Designing an antibody Fv against a Microbacteriaceae FHA domain protein

A lone tryptophan, sitting in a strand beside a glycine-rich loop, is the landmark of this site on an FHA domain-containing protein from Microbacteriaceae. The binder is an antibody Fv, numbered sequentially along each chain. All the complexes are models, so every binding outcome is a prediction and not a measurement.

Target: MESGGSIPRLITIGAGDPDISRNHLRVAVEGDTVVVTDLHSRNGTHVVAPGKPPVKLRAGEPTPVLTGTVMDLGGGWTIQVVGE

Starting Fv: VH: QVQLVQSGAEVKKPGSSVKVSCKASGGTFSNLDISWVRQAPGQGLEWMGWINVGSGITNYAQKFQGRVIITADESSNTAYMELNSLKSEDTAVYYCAKIVVYPINSEYIYVPGPIDIWGQGTMVTVSS VL: DIVLTQTPLSLPVSLGDQASISCRSSQSRGGPIAIFQPHWYLQKPGQSPKLLIYKLSNRASGVPDRFSGSGSGTDFTLKISRVEAEDLGVYFCSQGTHDSSITFGAGTKLELK

That tryptophan, target W77, starts out surrounded by heavy CDR-H3 and light CDR-L1. Each step is compared with the working design, the best so far, and only mutations predicted to be beneficial carry forward.

Step 1 is light D99E in CDR-L3, where the aspartate grazes target G5. The mutation is predicted to be beneficial and joins the working design. Glutamate offers the same charge with more reach, but it also just grazes G5, so the contacts leave the gain unexplained.

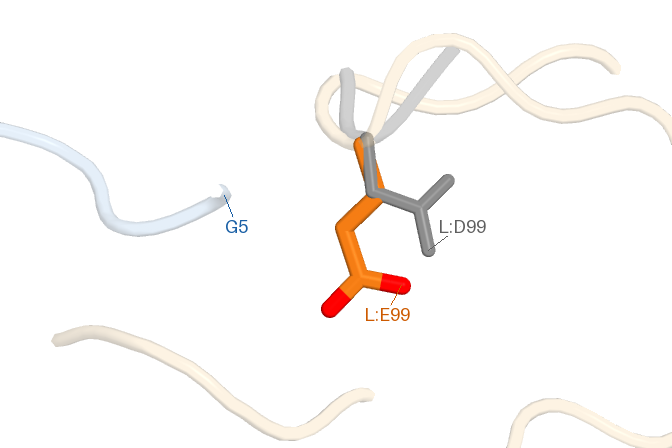
Light D99E near target G5, with the old side chain gray, the new one orange and target residues blue. Dashes in these pictures mark polar contacts in a single prediction; a bond that most other predictions lack is treated as absent in the text.

Step 2, light P38R, replaces a CDR-L1 proline that brushes target G76. This is expected to enhance affinity and is kept. The arginine finds no consistent partner here, and light K55 loses some packing against target D19 and G75. Positive charge may suit this acidic target, or removing proline may relax the loop.

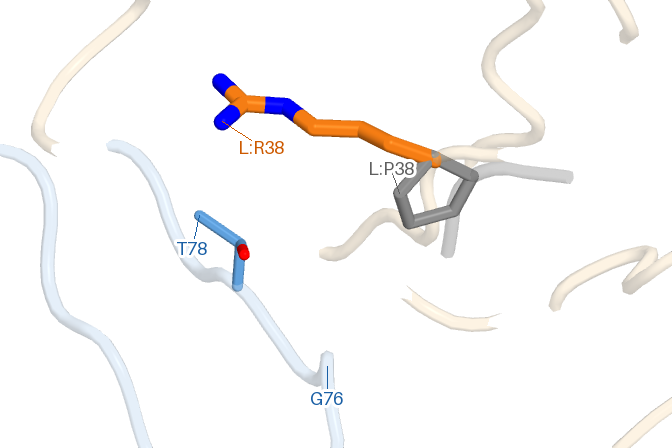
Light P38R with target G76 and T78.

In step 3, light H98N changes a CDR-L3 histidine resting against target I7. The prediction is neutral. Asparagine keeps that contact and heavy I109 picks up target S6, so the ring appears dispensable.

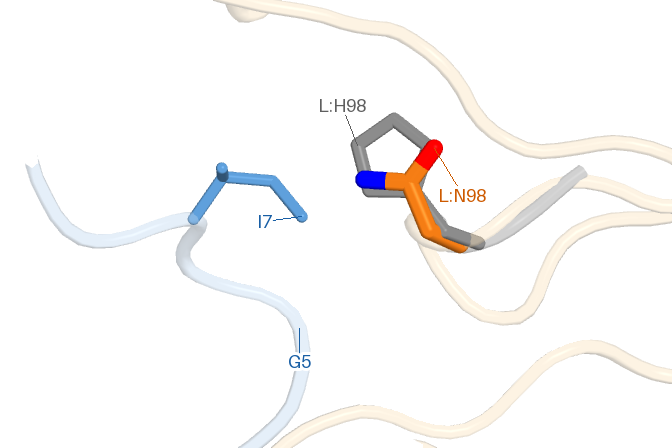
Light H98N with target G5 and I7.

Step 4 is heavy Y102N+Y108T in CDR-H3. Y102 lies against target D17 and W77, while Y108 skims target E2, S3 and G4. Together they are predicted to be deleterious. N102 retains only W77, and T108 makes no lasting contact. Losing the broad ring at 102 is a plausible cause, but the two mutations are not separated.

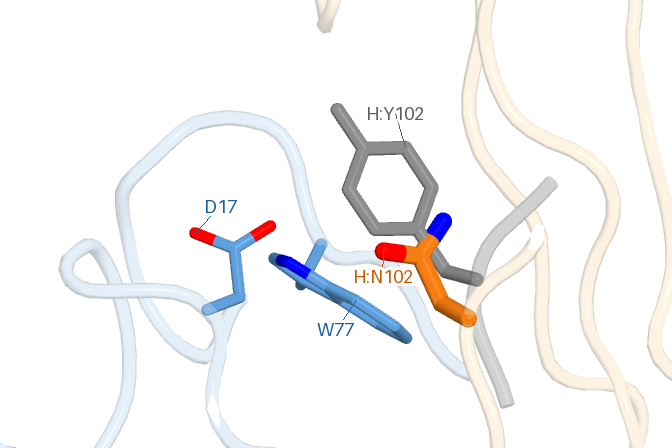
Heavy Y102N with target D17 and W77.

Step 5 makes light S101T at a CDR-L3 serine with no regular target contact. Affinity is expected to stay about the same. Threonine also stays clear of the target, so its extra methyl probably has nothing to act on.

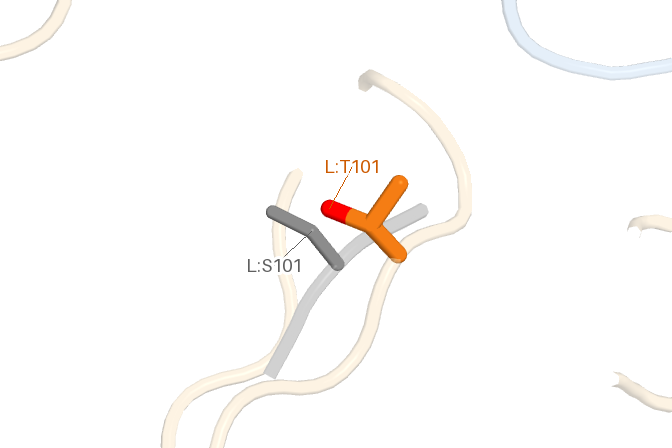
Light S101T, with no target residue close enough to draw.

Step 6, heavy I104V, trims an isoleucine touching target I13 and W77. It is predicted to be neutral. Valine holds I13 but loses W77, while light R38 hydrogen-bonds to target T78. The tryptophan's other neighbors may cover it well enough.

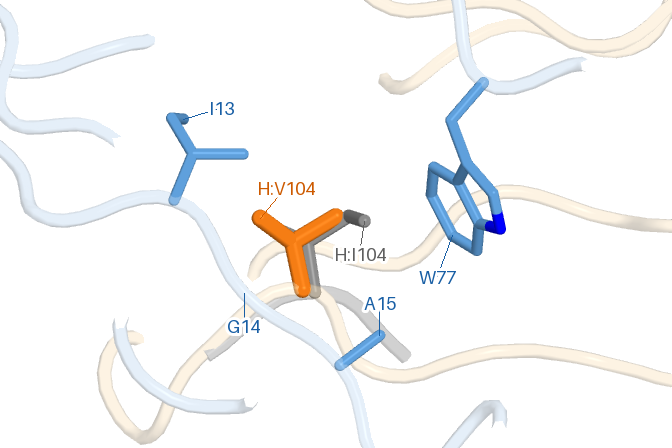
Heavy I104V with target I13, G14, A15 and W77.

For step 7, light Q27L replaces a CDR-L1 glutamine leaning on target Q80. Little change in affinity is expected. Leucine leans there too, suggesting that the amide is unnecessary. Heavy E107 also meets target I11, and the bond from light R38 to target T78 reappears.

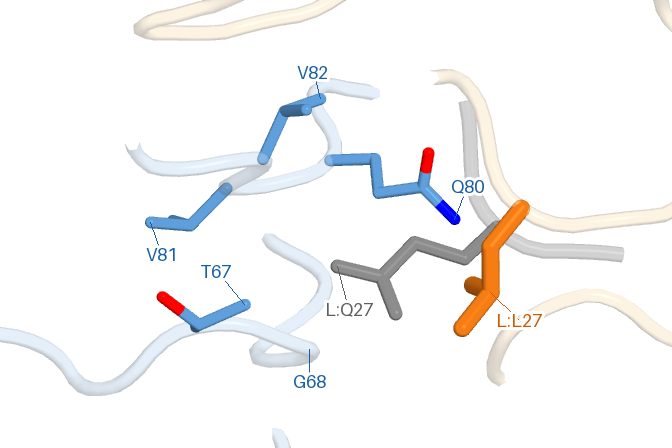
Light Q27L with target Q80, V81 and V82.

Step 8 is light I35W, at a CDR-L1 isoleucine nestled among target I13, W77 and I79. The mutation is predicted to be severely deleterious. The variant cannot be placed reliably on the target, so its contacts are unknown. Most likely the rigid indole is too large for a hydrophobic pocket that isoleucine already fills.

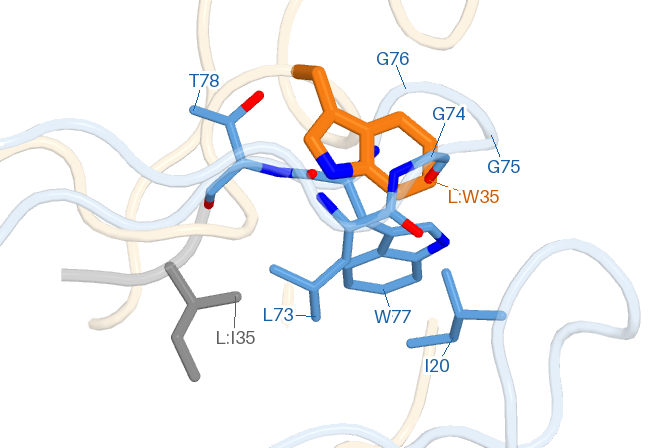
Light I35W overlaid on the working design's pose, with target I20, L73, W77 and T78.

In step 9, light K55R alters the CDR-L2 lysine that forms salt bridges with target D17 and D19. This is expected to reduce affinity. Arginine leaves both aspartates to lie along target G75, G76 and W77, bonding to the G75 backbone. Heavy Y102 loses target D17 and heavy N105 loses its bond to target G14, though light R38 again reaches target T78. The charge is unchanged, so its placement seems to matter, with the larger guanidinium fitting the acidic pair less well.

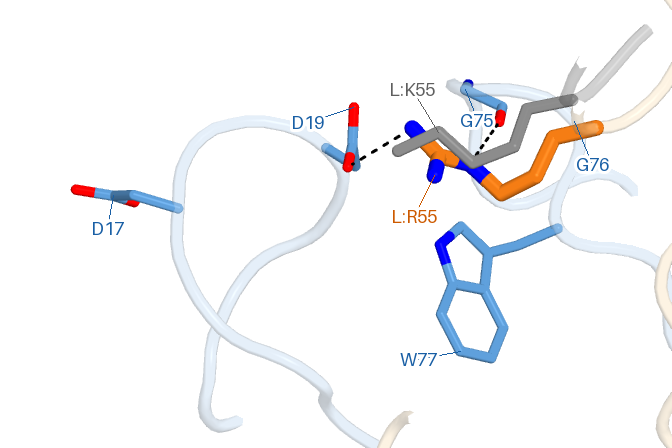
Light K55R with target D17, D19, G75, G76 and W77.

Step 10 is light A34H, at a CDR-L1 alanine whose backbone pairs with that of target Q80. A neutral effect is predicted. Histidine preserves the pairing, and light R38 bonds to target T78. A main-chain contact can presumably accommodate a larger side chain that points away from it.

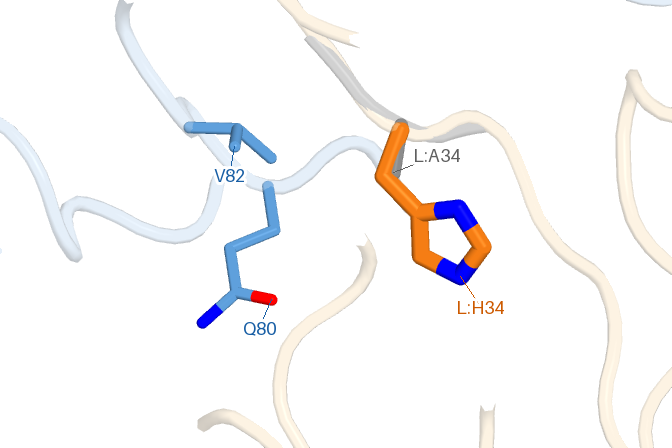
Light A34H with target Q80 and V82.

Step 11 combines heavy N105D+I109V. N105 sits against target T12 and hydrogen-bonds to the backbones of T12 and G14, while I109 touches target I7. The pair is expected to reduce affinity. Both new residues rest against target I11 instead. Aspartate lacks asparagine's side-chain donor and brings negative charge to an acidic target, while valine has less reach, so either could be responsible.

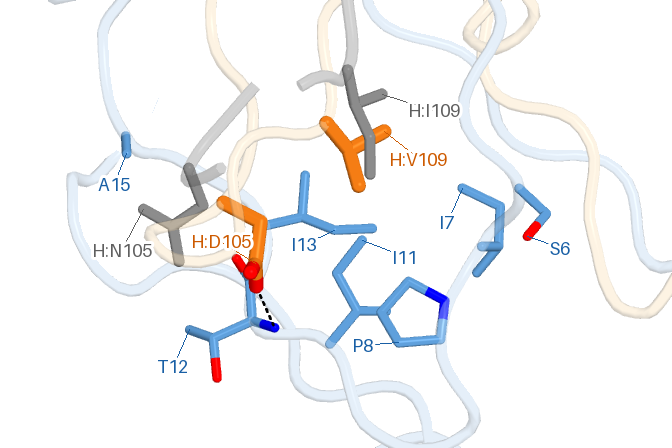
Heavy N105D+I109V with target I7, I11, T12 and I13.

Step 12, light A34G, removes the methyl from the alanine paired with target Q80. It is predicted to be deleterious. The backbone bond survives, and heavy P103 even gains one to target G16, so lost contacts are not the explanation. Since histidine is tolerated, glycine probably makes this strand-like segment too flexible.

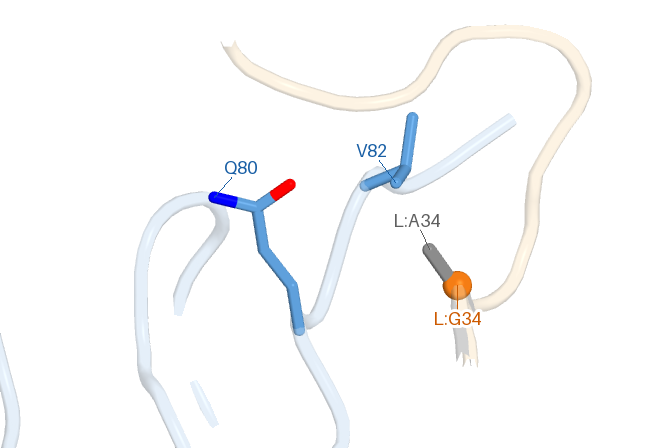
Light A34G with target Q80 and V82.

Step 13 is heavy N105S, shortening the asparagine bonded to target T12 and G14. The predicted effect is neutral. Serine loses G14 but still bonds to the T12 backbone, and both it and heavy E107 touch target I11. A small hydroxyl apparently substitutes for the amide.

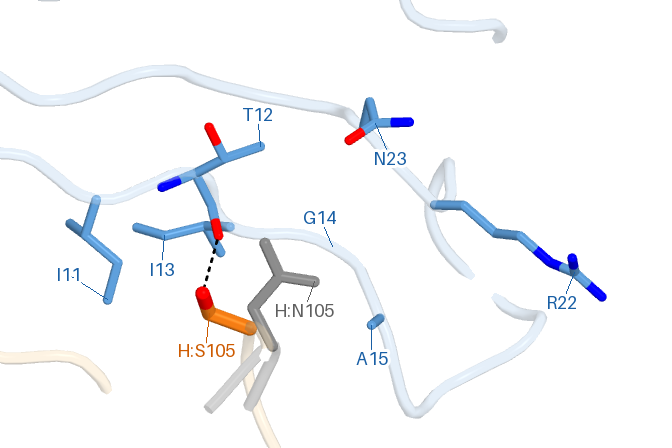
Heavy N105S with target I11, T12 and G14.

Step 14 pairs heavy I104L+Y108G, changing the isoleucine against target I13 and W77 and the tyrosine skimming target E2 to G4. No real shift in affinity is expected. Leucine keeps only W77, and glycine brushes target G5. Heavy I57 and N59 in CDR-H2 gain contacts with target M1 to S3. The ring at 108 looks expendable, which points toward Y102N in step 4, although compensation here is possible.

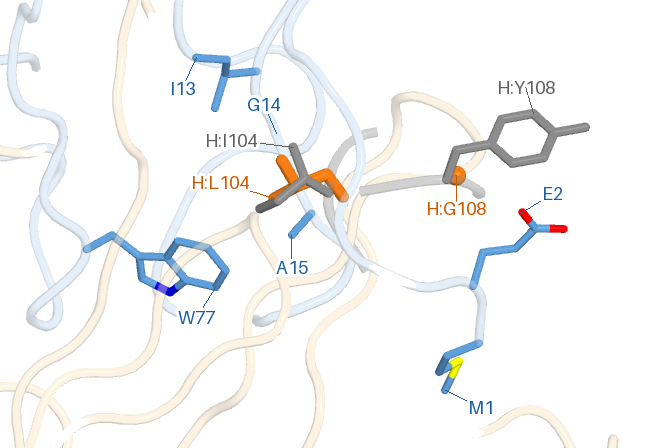
Heavy I104L+Y108G with target M1, E2, I13 and W77.

In step 15, heavy N105F puts a ring in place of the asparagine bonded to target T12 and G14. This is predicted to be neutral. Phenylalanine gives up T12, keeps the G14 backbone bond and spreads over target G14, A15, G16 and R22, while light K55 regains packing against target D19. The added surface plausibly offsets the lost polar contact.

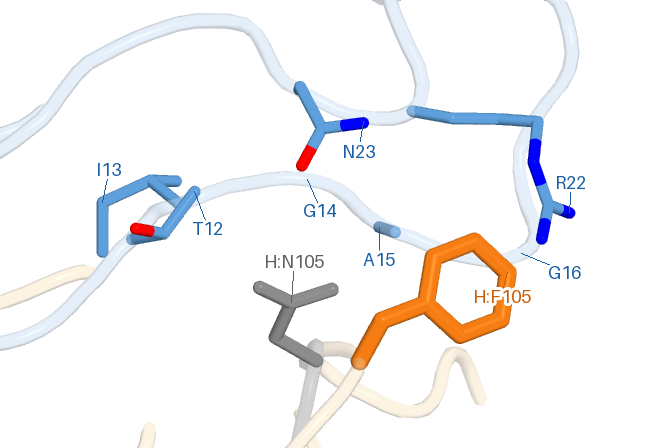
Heavy N105F with target T12, G14, A15, G16 and R22.

Step 16, light R29L, replaces a CDR-L1 arginine in glancing contact with target V82. Affinity is expected to be enhanced, and the mutation enters the working design. Leucine's contact is just as faint, though a nonpolar side chain may be a better neighbor for valine. Light R38 bonds to target T78, but it also does so in neutral and deleterious variants, making that a weak explanation.

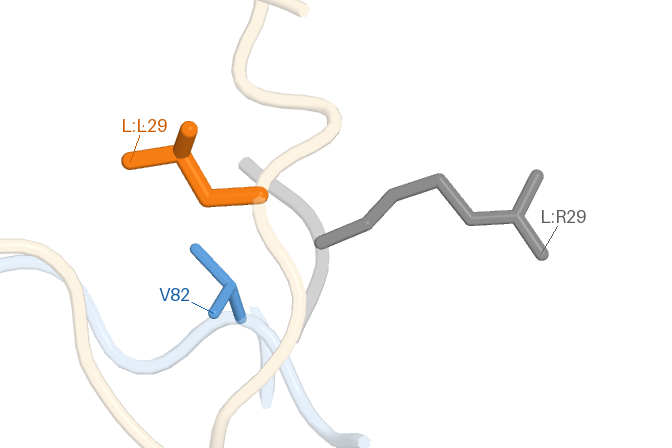
Light R29L beside target V82.

Step 17 is light E99N+S100G, at CDR-L3 residues that now have no persistent target contact. The pair is predicted to be beneficial and is carried forward. N99 grazes target G4, and G100 stays out of contact. Heavy I57 now rests on target M1, and heavy T58 hydrogen-bonds to the M1 backbone. Less charge or a more pliable loop may help the target's N-terminal tail settle, but neither mutation can be credited alone.

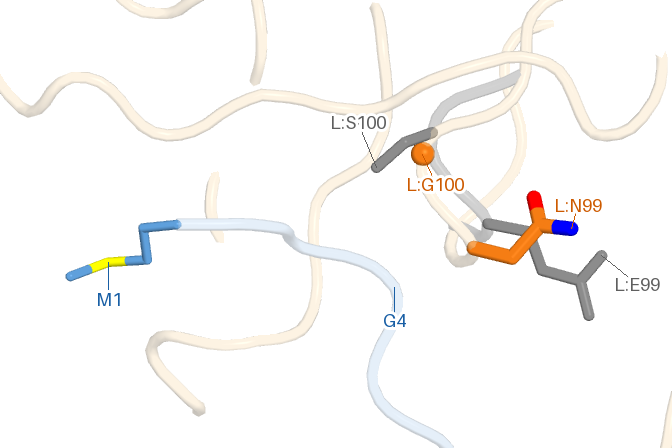
Light E99N+S100G with target M1 and G4.

Step 18, heavy G56S, changes a CDR-H2 glycine that brushes target M1. The prediction is neutral. Serine makes no sustained contact, and heavy T58 and N59 lose backbone bonds to the tail at target M1 and S3. Those bonds may therefore contribute little.

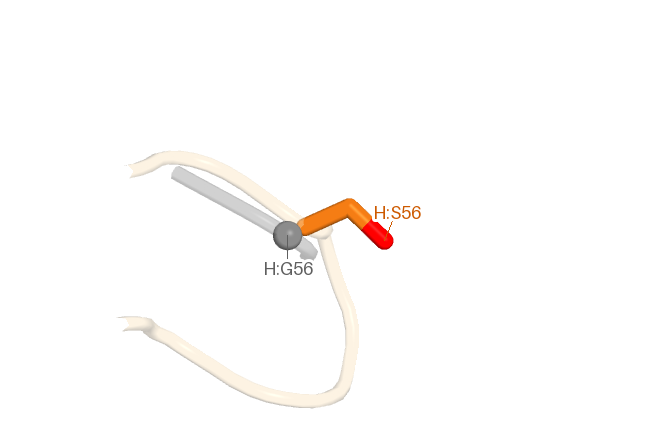
Heavy G56S, with no target residue close enough to draw.

The best design is the one from step 17. It differs from the start by light R29L+P38R+D99N+S100G, has a confidently modeled interface and is expected to have greatly enhanced affinity.

Final Fv: VH: QVQLVQSGAEVKKPGSSVKVSCKASGGTFSNLDISWVRQAPGQGLEWMGWINVGSGITNYAQKFQGRVIITADESSNTAYMELNSLKSEDTAVYYCAKIVVYPINSEYIYVPGPIDIWGQGTMVTVSS VL: DIVLTQTPLSLPVSLGDQASISCRSSQSLGGPIAIFQRHWYLQKPGQSPKLLIYKLSNRASGVPDRFSGSGSGTDFTLKISRVEAEDLGVYFCSQGTHNGSITFGAGTKLELK

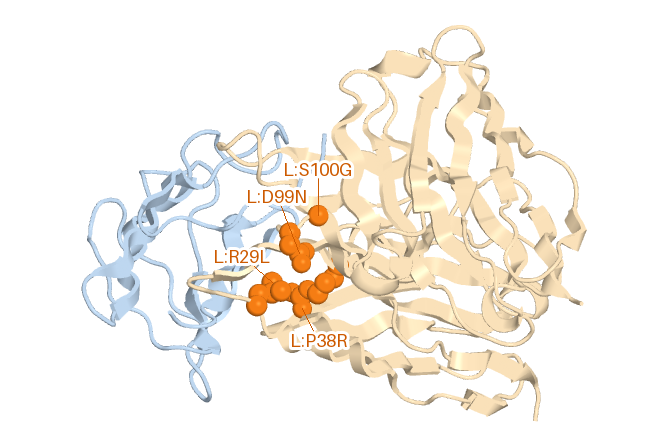
The final complex, with the target pale blue, the binder pale orange and side chains that differ from the start as orange spheres.

The predictions favor a binder that lays light P32 to F36 along target T78 to G83 with backbone hydrogen bonds. Light I33 meets target I7, V27, I79 and V81, and light I35 supplies a compact aliphatic side chain against target I13, W77 and I79. Light 34 accepts alanine or histidine, and light 55 prefers lysine for target D17 and D19.

On the heavy chain, the models favor keeping tyrosine at 102 over target D17 and W77, though that evidence comes from a double mutation. Heavy 104 appears to accept various aliphatic residues, and heavy 105 takes asparagine, serine or phenylalanine beside target T12 and G14.

The predicted gains all come from the rim, with leucine at light 29, arginine at 38 and the asparagine-glycine pair at 99 and 100. The predictions argue against tryptophan at light 35, glycine at light 34, arginine at light 55, and the heavy combinations Y102N+Y108T and N105D+I109V.